Reading an acidic, greasy helical surface: an antibody against AcpK

The target is AcpK, a bacterial acyl carrier protein from polyketide biosynthesis; proteins of this family ferry growing chains between enzymes. It poses a mixed chemical problem. Greasy side chains lie among acidic ones on its helices, and arginines sit nearby. A binder has to cover the greasy parts without leaving the charges unanswered. Structures and binding effects alike come from computation here; nothing was measured in the laboratory.

Target sequence: MTVDDIRSLIEQAVRQVVPGIGERRIDASDSLEALGADSMDRADIVMDVLAGMQLRVPLVETFGPRDIGELATRLHALSGQSAQRRG
Starting antibody, heavy and light variable domains: VH: QVQLQQSGAEVKKPGESLKISCKGSGYKDTLDFIGWVRQMPGKGLEWMGIILFSDSGTRYSPSFQGQVTISADKSISTAYMQWSSLKASDTAMYYCARYGDEFEYDEDPSSEELRNIWGQGTMVTVSS VL: DIQMTQSPSTLSASVGDRVTITCRASQSIGDRLAWYQQKPGKAPKLLIYQASILNSGVPSRFSGSESGTEFTLTISSLQPDDFATYYCQQYKRITLTFGQGTKLEIK

This is the structural model for those sequences.
């Protein structure tokens, strides 16, 4: 699963979780906060994306990214780390 | 070992205010959501709301929105539930519970200690 | 919100019986379902998470399964210690809703 695939999952989750997002364009430079997600919405979004990636990591390891692009990169890196730890 | 210790039982009259507490101990570097659950006498478990300690963000069940206030003091690892004016129908057992991602994370055996963490309950009785 | 519909509300059974309890989610939740056991005056105790994984220390007579949005808790041979109330809870969403509960009583 590529970084671009993960970005698509994030965008889909944002549209499902954030009320009133509507037809708003979602860019990689957007933060979840700027899109109207509170911390509870962020938890729902990240859990949905992790499920779509079939990735089981502590939610706390997904903190830090400031925008959707950084979040996708972080989740991609975590997927590589998770595979090594299982191996 | 993570544990949740709740404040003692309360006997109150209608119209009085109340703040009950849920203090955590043995906290680890894991994501800590503290949820509150009501159980009326002879009834089932009702999810009331939840708080994330790191930023005090909250989400309430629609049935409890505006009825109670959930808060936290991160410096003493304590969550609170507060009523401004109790009703007789608030008579119930109130549990706090820790919710984290340990239900999803199965790579570390120590995560087993973090999955089943409930306070002992606070019985609140509201009667005239 | 995701509603959890649990059945039956009450179940009467004898020691040694095989019993099943069912929860249905109002939408897909994947495997994000937990089962709890509660005895009077005590906090709920986690039995199963991820729909089918037994929590540490839970007897092997307990099992969980899923099919679509339907989830089943099974006790293969009922013991005296198993008479309690059982709840399912979804954790797909942070709005962590419970099923209505199943009271398991001695026949």
């Amino acid at each position: 699963m590529t970084v671009d695939d993960i970005r698509s999952l994030i965008e889909q989750a944002v549209r499902q979780v954030v009320p009133g997002i509507g037809e708003r364009r979602i860019d990689a430079s957007d933060s979840l906060e700027a899109l109207g997600a509170d911390s509870m919405d962020r938890a729902d979004i990240v859990m949905d994306v992790l499920a779509g990636m079939q990735l089981r990591v502590p939610l706390v390891e997904t903190f830090g990214p400031r925008d959707i692009g950084e979040l996708a990169t972080r989740l991609h890196a975590l997927s590589g780390q998770s595979a090594q730890r299982r191996g | 070992q993570v544990q949740l210790q709740q404040s003692g039982a309360e006997v109150k009259k209608p119209g009085e205010s109340l703040k009950i507490s849920c203090k955590g101990s043995g906290y680890k570097d894991t994501l800590d959501f503290i949820g509150w659950v009501r159980q009326m006498p002879g009834k089932g478990l009702e999810w009331m709301g939840i708080i994330l300690f790191s930023d005090s963000g909250t989400r309430y069940s629609p049935s409890f929105q505006g009825q109670v206030t959930i808060s936290a003091d991160k410096s003493i690892s304590t969550a609170y539930m507060q009523w401004s004016s109790l009703k007789a129908s608030d008579t119930a057992m109130y549990y706090c519970a820790r919710y984290g991602d340990e239900f999803e994370y199965d790579e570390d055996p120590s995560s087993e200690e973090l999955r089943n963490i409930w306070g002992q309950g606070t019985m609140v009785t509201v009667s005239s | 919100d995701i509603q959890m519909t649990q059945s039956p509300s009450t179940l009467s059974a004898s020691v040694g019986d095989r019993v099943t309890i069912t929860c249905r989610a109002s939408q897909s939740i994947g495997d994000r379902l937990a089962w709890y056991q509660q005895k009077p005056g005590k906090a709920p105790k986690l039995l199963i998470y991820q729909a089918s994984i037994l929590n540490s220390g839970v007897p092997s007579r307990f099992s969980g399964s899923e099919s679509g949005t339907e989830f089943t808790l099974t006790i293969s041979s009922l013991q005296p210690d198993d008479f309690a109330t059982y709840y399912c809870q979804q954790y797909k969403r942070i709005t962590l809703t419970f099923g209505q509960g199943t009271k398991l009583e001695i026949k």

Numbering runs sequentially along each chain. Binder residues carry the prefix H: or L:, and residues without a prefix belong to the target. In the starting model, H:F33 covered M40, A43 and L59, while H:R59 formed salt bridges with D38 and D41. On the light chain, L:K92 and L:R93 paired with D48, and L:D31 with R56.

The first mutant was H:F33L/H:L52N/H:D55Y/H:Y105M. In simulations of the complex, it was predicted to bind far less favorably than the starting design, which stayed the current lead. In that lead, H:F33 in CDR-H1 covered M40, A43 and L59, and H:D55 in CDR-H2 hydrogen-bonded to S39. H:L52 only grazed S39 and M40, while H:Y105 in CDR-H3 lay against V57 and P58. The mutant could not be placed reliably, so its new contacts can't be read. Losing aromatic surface at two positions may have contributed.

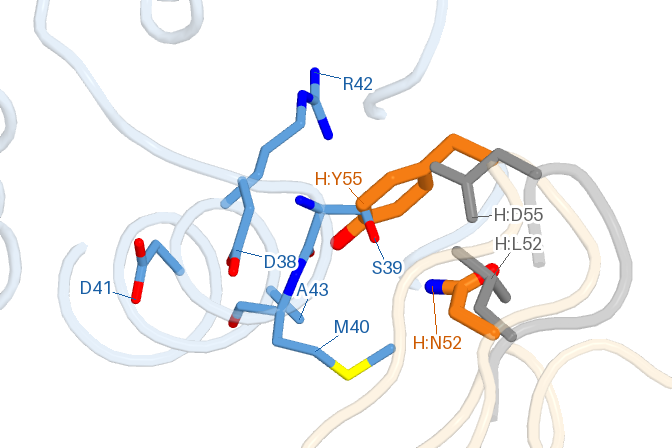
H:D55Y and H:L52N laid onto the earlier design's pose, near S39 and M40; old side chains are gray, new ones orange and target residues blue. Only one of the repeated predictions is pictured each time, with dashes for its possible hydrogen bonds; the discussion ignores those that don't recur across predictions.

Next came H:F33L/H:L52Y/H:T58W. With these substitutions, the binder was expected to bind much less tightly, so the lead was kept. H:L33 only grazed M40 and L59. H:Y52 did cover M40, L59 and F63, but H:W58 made just light contact with S39 and M40. Elsewhere, the H:D55 hydrogen bond to S39 and the L:D31 salt bridge with R56 disappeared, as did H:D101's contact with P58. The added bulk in CDR-H2 perhaps came at the expense of those polar contacts.

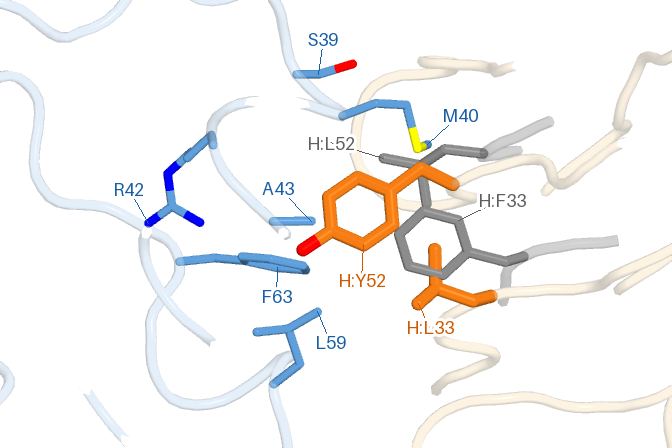
H:L52Y and H:F33L beside M40, L59 and F63.

The third mutant was H:I51V/H:D106T/L:D31E. Taken on its own terms, it was predicted to bind about as tightly as the current lead, which was not replaced. H:V51 kept the light touch on M40 that H:I51 had. In CDR-H3, H:D106 had brushed R86, whereas H:T106 brushed R56. L:E31 in CDR-L1 kept the salt bridge with R56, as expected when one acid replaces another. L:R32 also picked up contact with M47 and a hydrogen bond to its backbone, with no clear overall benefit.

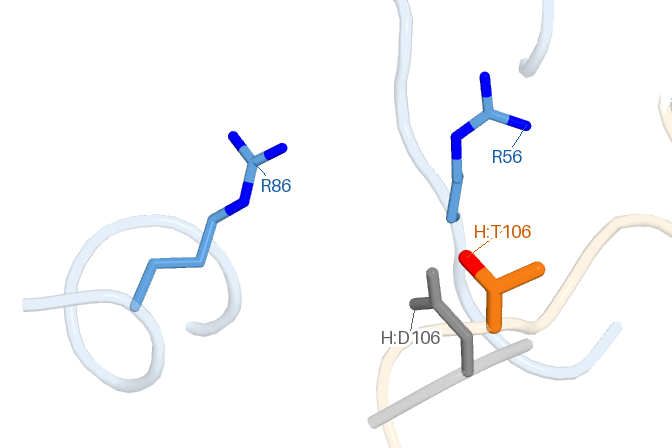
H:D106T with R56 and R86.

Then H:D55W/H:G57Y/H:T58P/H:Y105L. Honestly, this mutant looked like a large step backward in the predictions, and the lead stood. The substitutions replaced H:D55, with its hydrogen bond to S39, and H:Y105, which had covered V57 and P58. They also changed two CDR-H2 residues that had only light contact with M40. Again the model offered no trustworthy placement. Two large aromatic rings and a rigid proline may simply have been too much change for one short loop.

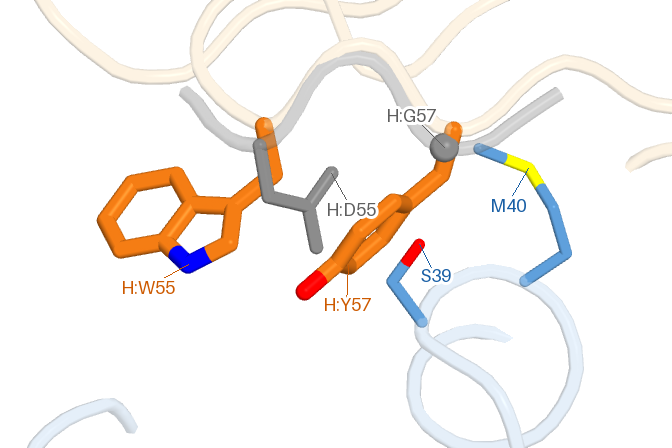
H:D55W and H:G57Y laid onto the earlier design's pose, near S39 and M40.

A smaller change followed: H:D55N/H:Y105F. In the simulated complex, this mutant was predicted to bind far less favorably than the current lead, which was retained. H:N55 only skimmed S39, where H:D55 had hydrogen-bonded. H:F105 lay against R56 instead of V57 and P58. L:R93 gained a hydrogen bond to Q16, and L:I94 reached M47. Asparagine is close to aspartate in size but lacks its charge, which may matter here, though the contacts alone don't explain so large a loss.

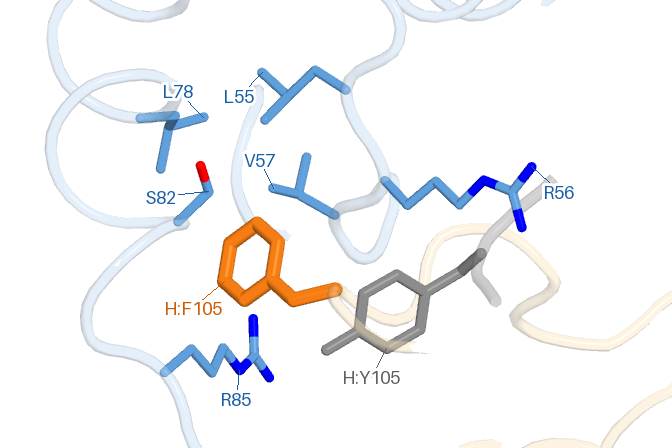
H:Y105F near R56, V57 and P58, with the old binder laid onto the new pose.

The next mutant was H:L31R/H:T58Q/H:R59L/H:E107Q. With this set, the binder was expected to bind much less tightly, and the lead did not change. H:L31 in CDR-H1 had covered L59 and F63, H:T58 had grazed M40, and H:E107 had paired with R86. H:R59 had bridged D38 and D41 while also covering M40. No dependable pose emerged for the mutant. One plausible cost is H:R59L, because leucine cannot answer two acids, but the set doesn't isolate it.

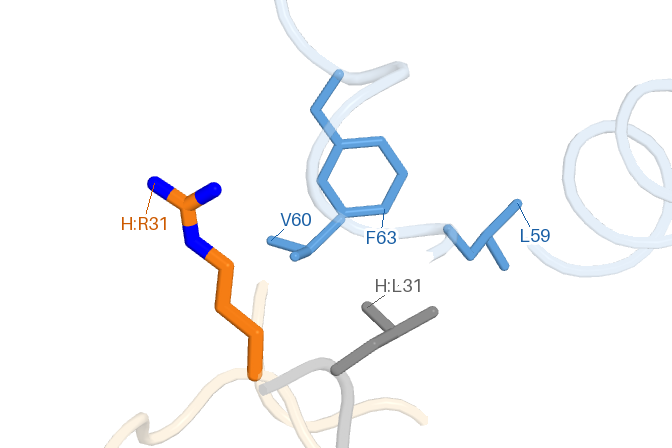
H:L31R laid onto the earlier design's pose, beside L59, V60 and F63.

H:G57V/L:I94F came next. Taken on its own terms, this mutant was predicted to bind more tightly than the current lead, and it became the new lead. H:G57 had only skimmed S39 and M40; H:V57 lay against D38 and M40. In CDR-L3, L:F94 covered M40, A43 and D44, although the backbone hydrogen bond that L:I94 made to D44 was gone. L:R32 now touched M47, hydrogen-bonded to its backbone and paired with D48. Extra nonpolar surface around M40 is a likely contributor.

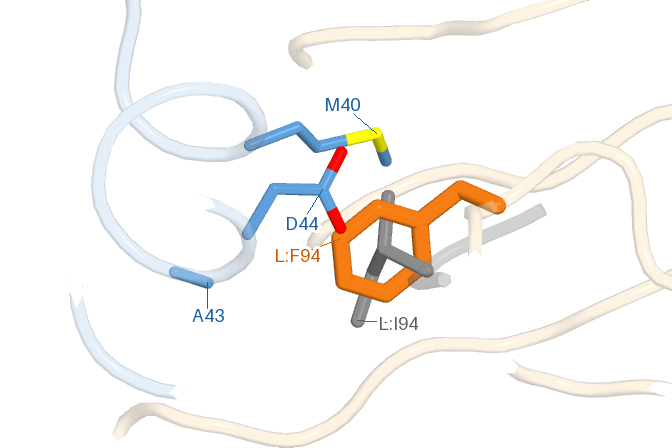
L:I94F against M40, A43 and D44.

On that lead, the substitutions were L:R32N/L:Q50M/L:F94I. Honestly, the mutant looked like a step backward in the predictions, and it was not carried forward. L:N32 lost every lasting contact that L:R32 had made with M47 and D48. L:M50 in CDR-L2 touched R56 but gave up L:Q50's hydrogen bond to it. L:I94 regained its backbone hydrogen bond to D44 but left A43, and H:V57 came away from M40. Asparagine is probably too short to replace arginine's reach to M47.

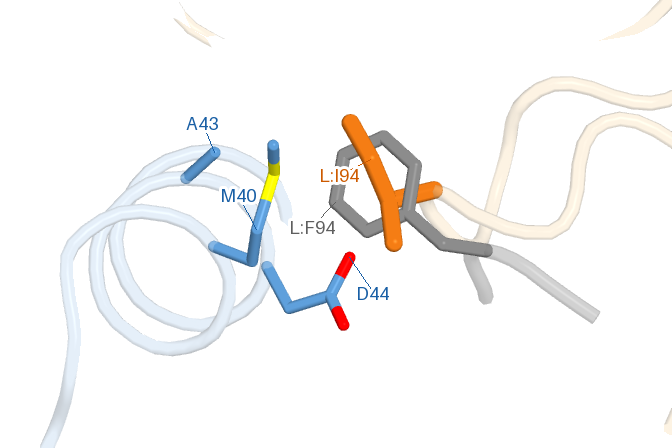
L:F94I with M40, A43 and D44.

L:R32N returned in the next mutant, H:L52P/H:D101E/L:R32N. In simulations, it was predicted to bind far less favorably than the current lead, which remained in place. H:D101 in CDR-H3 had been touching L59 and hydrogen-bonding to its backbone, H:L52 had grazed S39 and M40, and L:R32 had served M47 and D48. None of the replacements could be positioned with confidence. Proline restricts the backbone, so H:L52P may have disturbed CDR-H2, but that remains a guess.

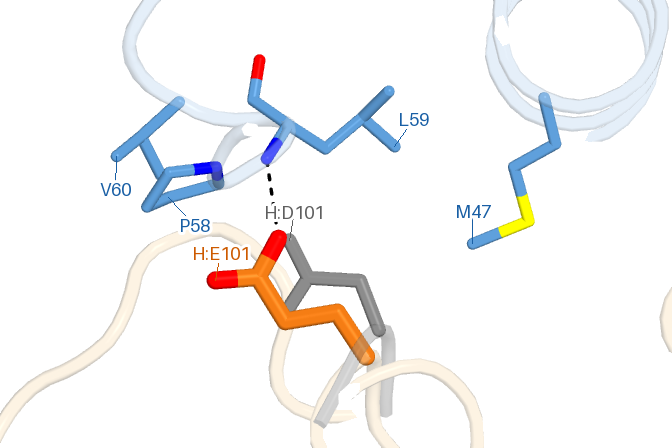
H:D101E near M47, P58, L59 and V60.

CDR-H3 then took three substitutions, H:D101K/H:E104F/H:E107P. With them, the binder was expected to bind more tightly, and this mutant became the new lead. H:K101 lost the contacts with L59, and H:F104 only skimmed M47, which H:E104 had covered. H:P107, replacing a glutamate with no lasting contact, touched R56, V57 and P58 and made a backbone hydrogen bond to R56. H:Y105 moved from P58 to L59, joining it backbone to backbone, and H:D108 paired with R56. H:L31 lost L59 and F63. Proline's nonpolar surface plausibly suits V57 and P58.

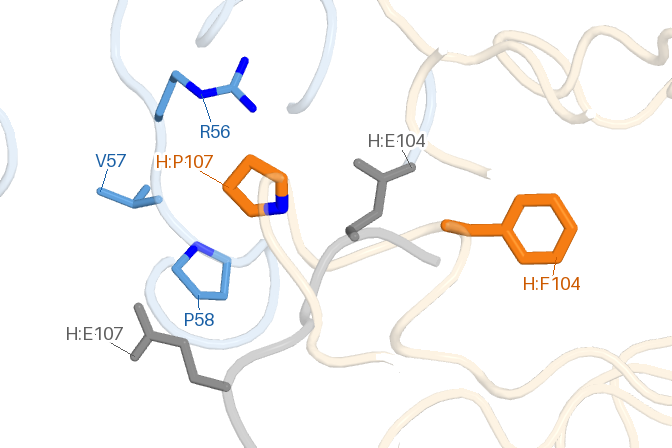
H:E107P and H:E104F near R56, V57 and P58, with the old binder laid onto the new pose.

Next came H:Y105F/L:G30L/L:R32Y/L:K92F. Taken on its own terms, this mutant was predicted to bind more tightly than the current lead, and it took over that role. H:F105 covered L59 and F63, with backbone pairing to L59 and V60. L:L30 met L50 and A51, where glycine had made no lasting contact. L:Y32 covered M47, replacing an arginine that had drifted close to R56. L:F92 covered M47 and A51 at the cost of L:K92's salt bridge with D48. H:P107 also let go of R56 and V57, while L:E66 in the framework paired with R56. Nonpolar and aromatic side chains probably suit this greasy patch.

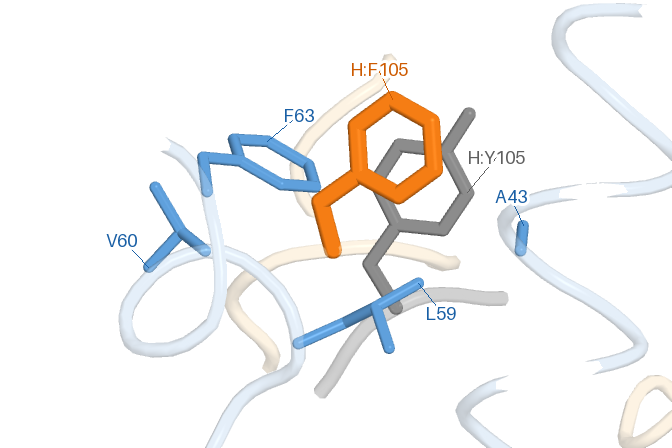
H:Y105F with A43, L59, V60 and F63.

Two of those positions changed again in L:Y32E/L:F92W. Honestly, this mutant looked like a large step backward in the predictions, and the lead was kept. The binder shifted on the target, and neither L:E32 nor L:W92 held a lasting contact. H:I50 came away from M40, and H:F105 lost its backbone bond to V60. H:D106 moved from V60 to P58. A charged glutamate is a poor match for greasy M47, though the pair doesn't show which substitution did the harm.

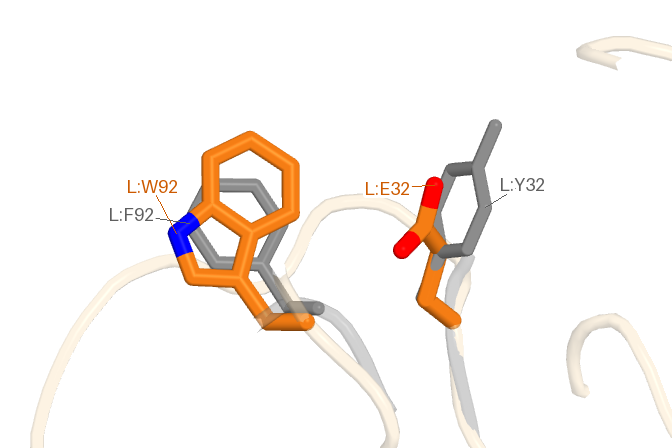
L:F92W and L:Y32E, with the old binder laid onto the new pose; no target residue is close enough to be drawn.

Then H:V57E/H:T58M/L:R93H. In simulations, it was predicted to bind about as favorably as the current lead, which was not replaced. H:E57 sat near the like-charged D38 but hydrogen-bonded to S39 and to the backbone of S39 and M40, while H:D55 lost its own bond to S39. H:M58 still only skimmed M40. L:H93 touched D44 and D48, with a hydrogen bond to D48 in place of L:R93's salt bridge. The new hydrogen bonds may have offset the charge clash.

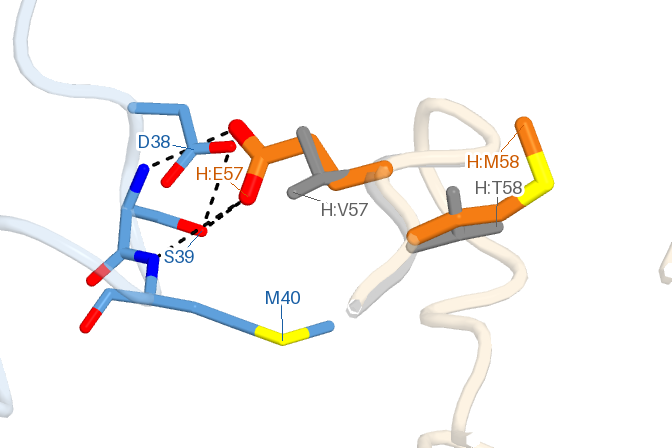
H:V57E and H:T58M near D38, S39 and M40.

The next mutant, H:L52T/H:R59Y, returned to CDR-H2. With these substitutions, the binder was expected to bind much less tightly, and the lead stayed. H:T52 lay against M40 more fully than H:L52 had. H:Y59 also kept M40 and hydrogen-bonded to D41 and its backbone, but the salt bridges from H:R59 to D38 and D41 were gone. Neutral tyrosine cannot balance that pair of negative charges, which is a reasonable suspicion rather than an isolated cause.

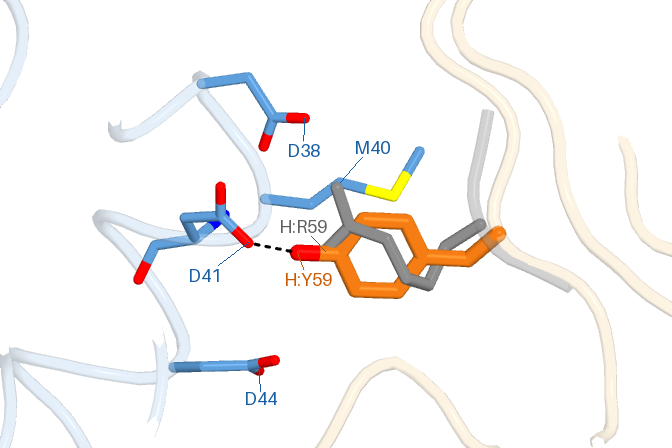
H:R59Y with D38, M40, D41 and D44.

H:I50Q/L:F92Y followed. Taken on its own terms, this mutant was predicted to bind less tightly than the current lead, which held its place. H:Q50 merely grazed M40, which H:I50 had covered. L:Y92 kept M47 and A51 and added hydrogen bonds to D48 and to the backbone of M47 and D48, yet the predicted result was still worse. A polar amide beside greasy M40 may be part of the cost.

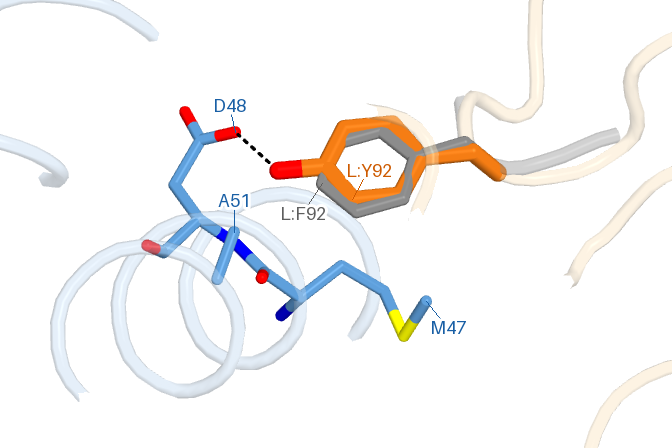
L:F92Y with M47, D48 and A51.

That ends the series. The overall best was the H:Y105F/L:G30L/L:R32Y/L:K92F mutant, built on the two earlier gains and predicted to bind far better than the start.

Final design, heavy and light variable domains: VH: QVQLQQSGAEVKKPGESLKISCKGSGYKDTLDFIGWVRQMPGKGLEWMGIILFSDSVTRYSPSFQGQVTISADKSISTAYMQWSSLKASDTAMYYCARYGKEFFFDPDPSSEELRNIWGQGTMVTVSS VL: DIQMTQSPSTLSASVGDRVTITCRASQSILDYLAWYQQKPGKAPKLLIYQASILNSGVPSRFSGSESGTEFTLTISSLQPDDFATYYCQQYFRFTLTFGQGTKLEIK

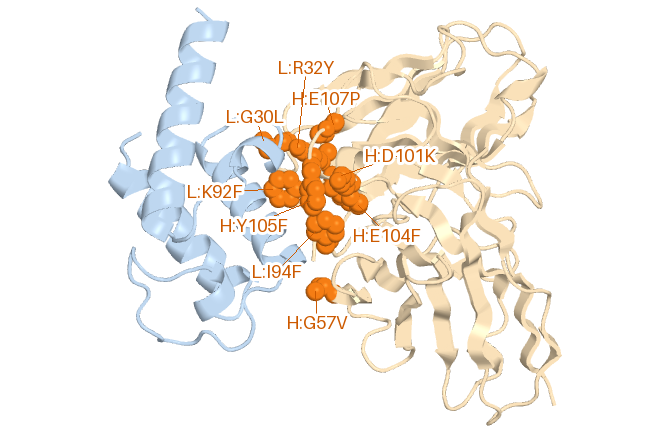
The whole final complex, target pale blue and binder pale orange, with side chains that differ from the start shown as orange spheres.

So what does this target want? The predictions favor a positive charge at H:59, facing D38 and D41; leucine and tyrosine there both appeared in mutants predicted to be much weaker. Around M40 they favor nonpolar side chains at H:33, H:50 and L:94. H:57 accepted valine, and glutamate came out about even. Against M47, L50 and A51, leucine at L:30, tyrosine at L:32 and phenylalanine at L:92 arrived together in a design predicted to be better. Phenylalanine at H:105 came with them, against L59 and F63, but it had also appeared in a poorly ranked early mutant, so its value seems to depend on its surroundings. Keep aspartate at H:55, where every direct replacement came with a large predicted loss, and be wary of changing H:52. Avoid glutamate at L:32 and tryptophan at L:92. Since most substitutions came in groups, these are leanings to test one at a time.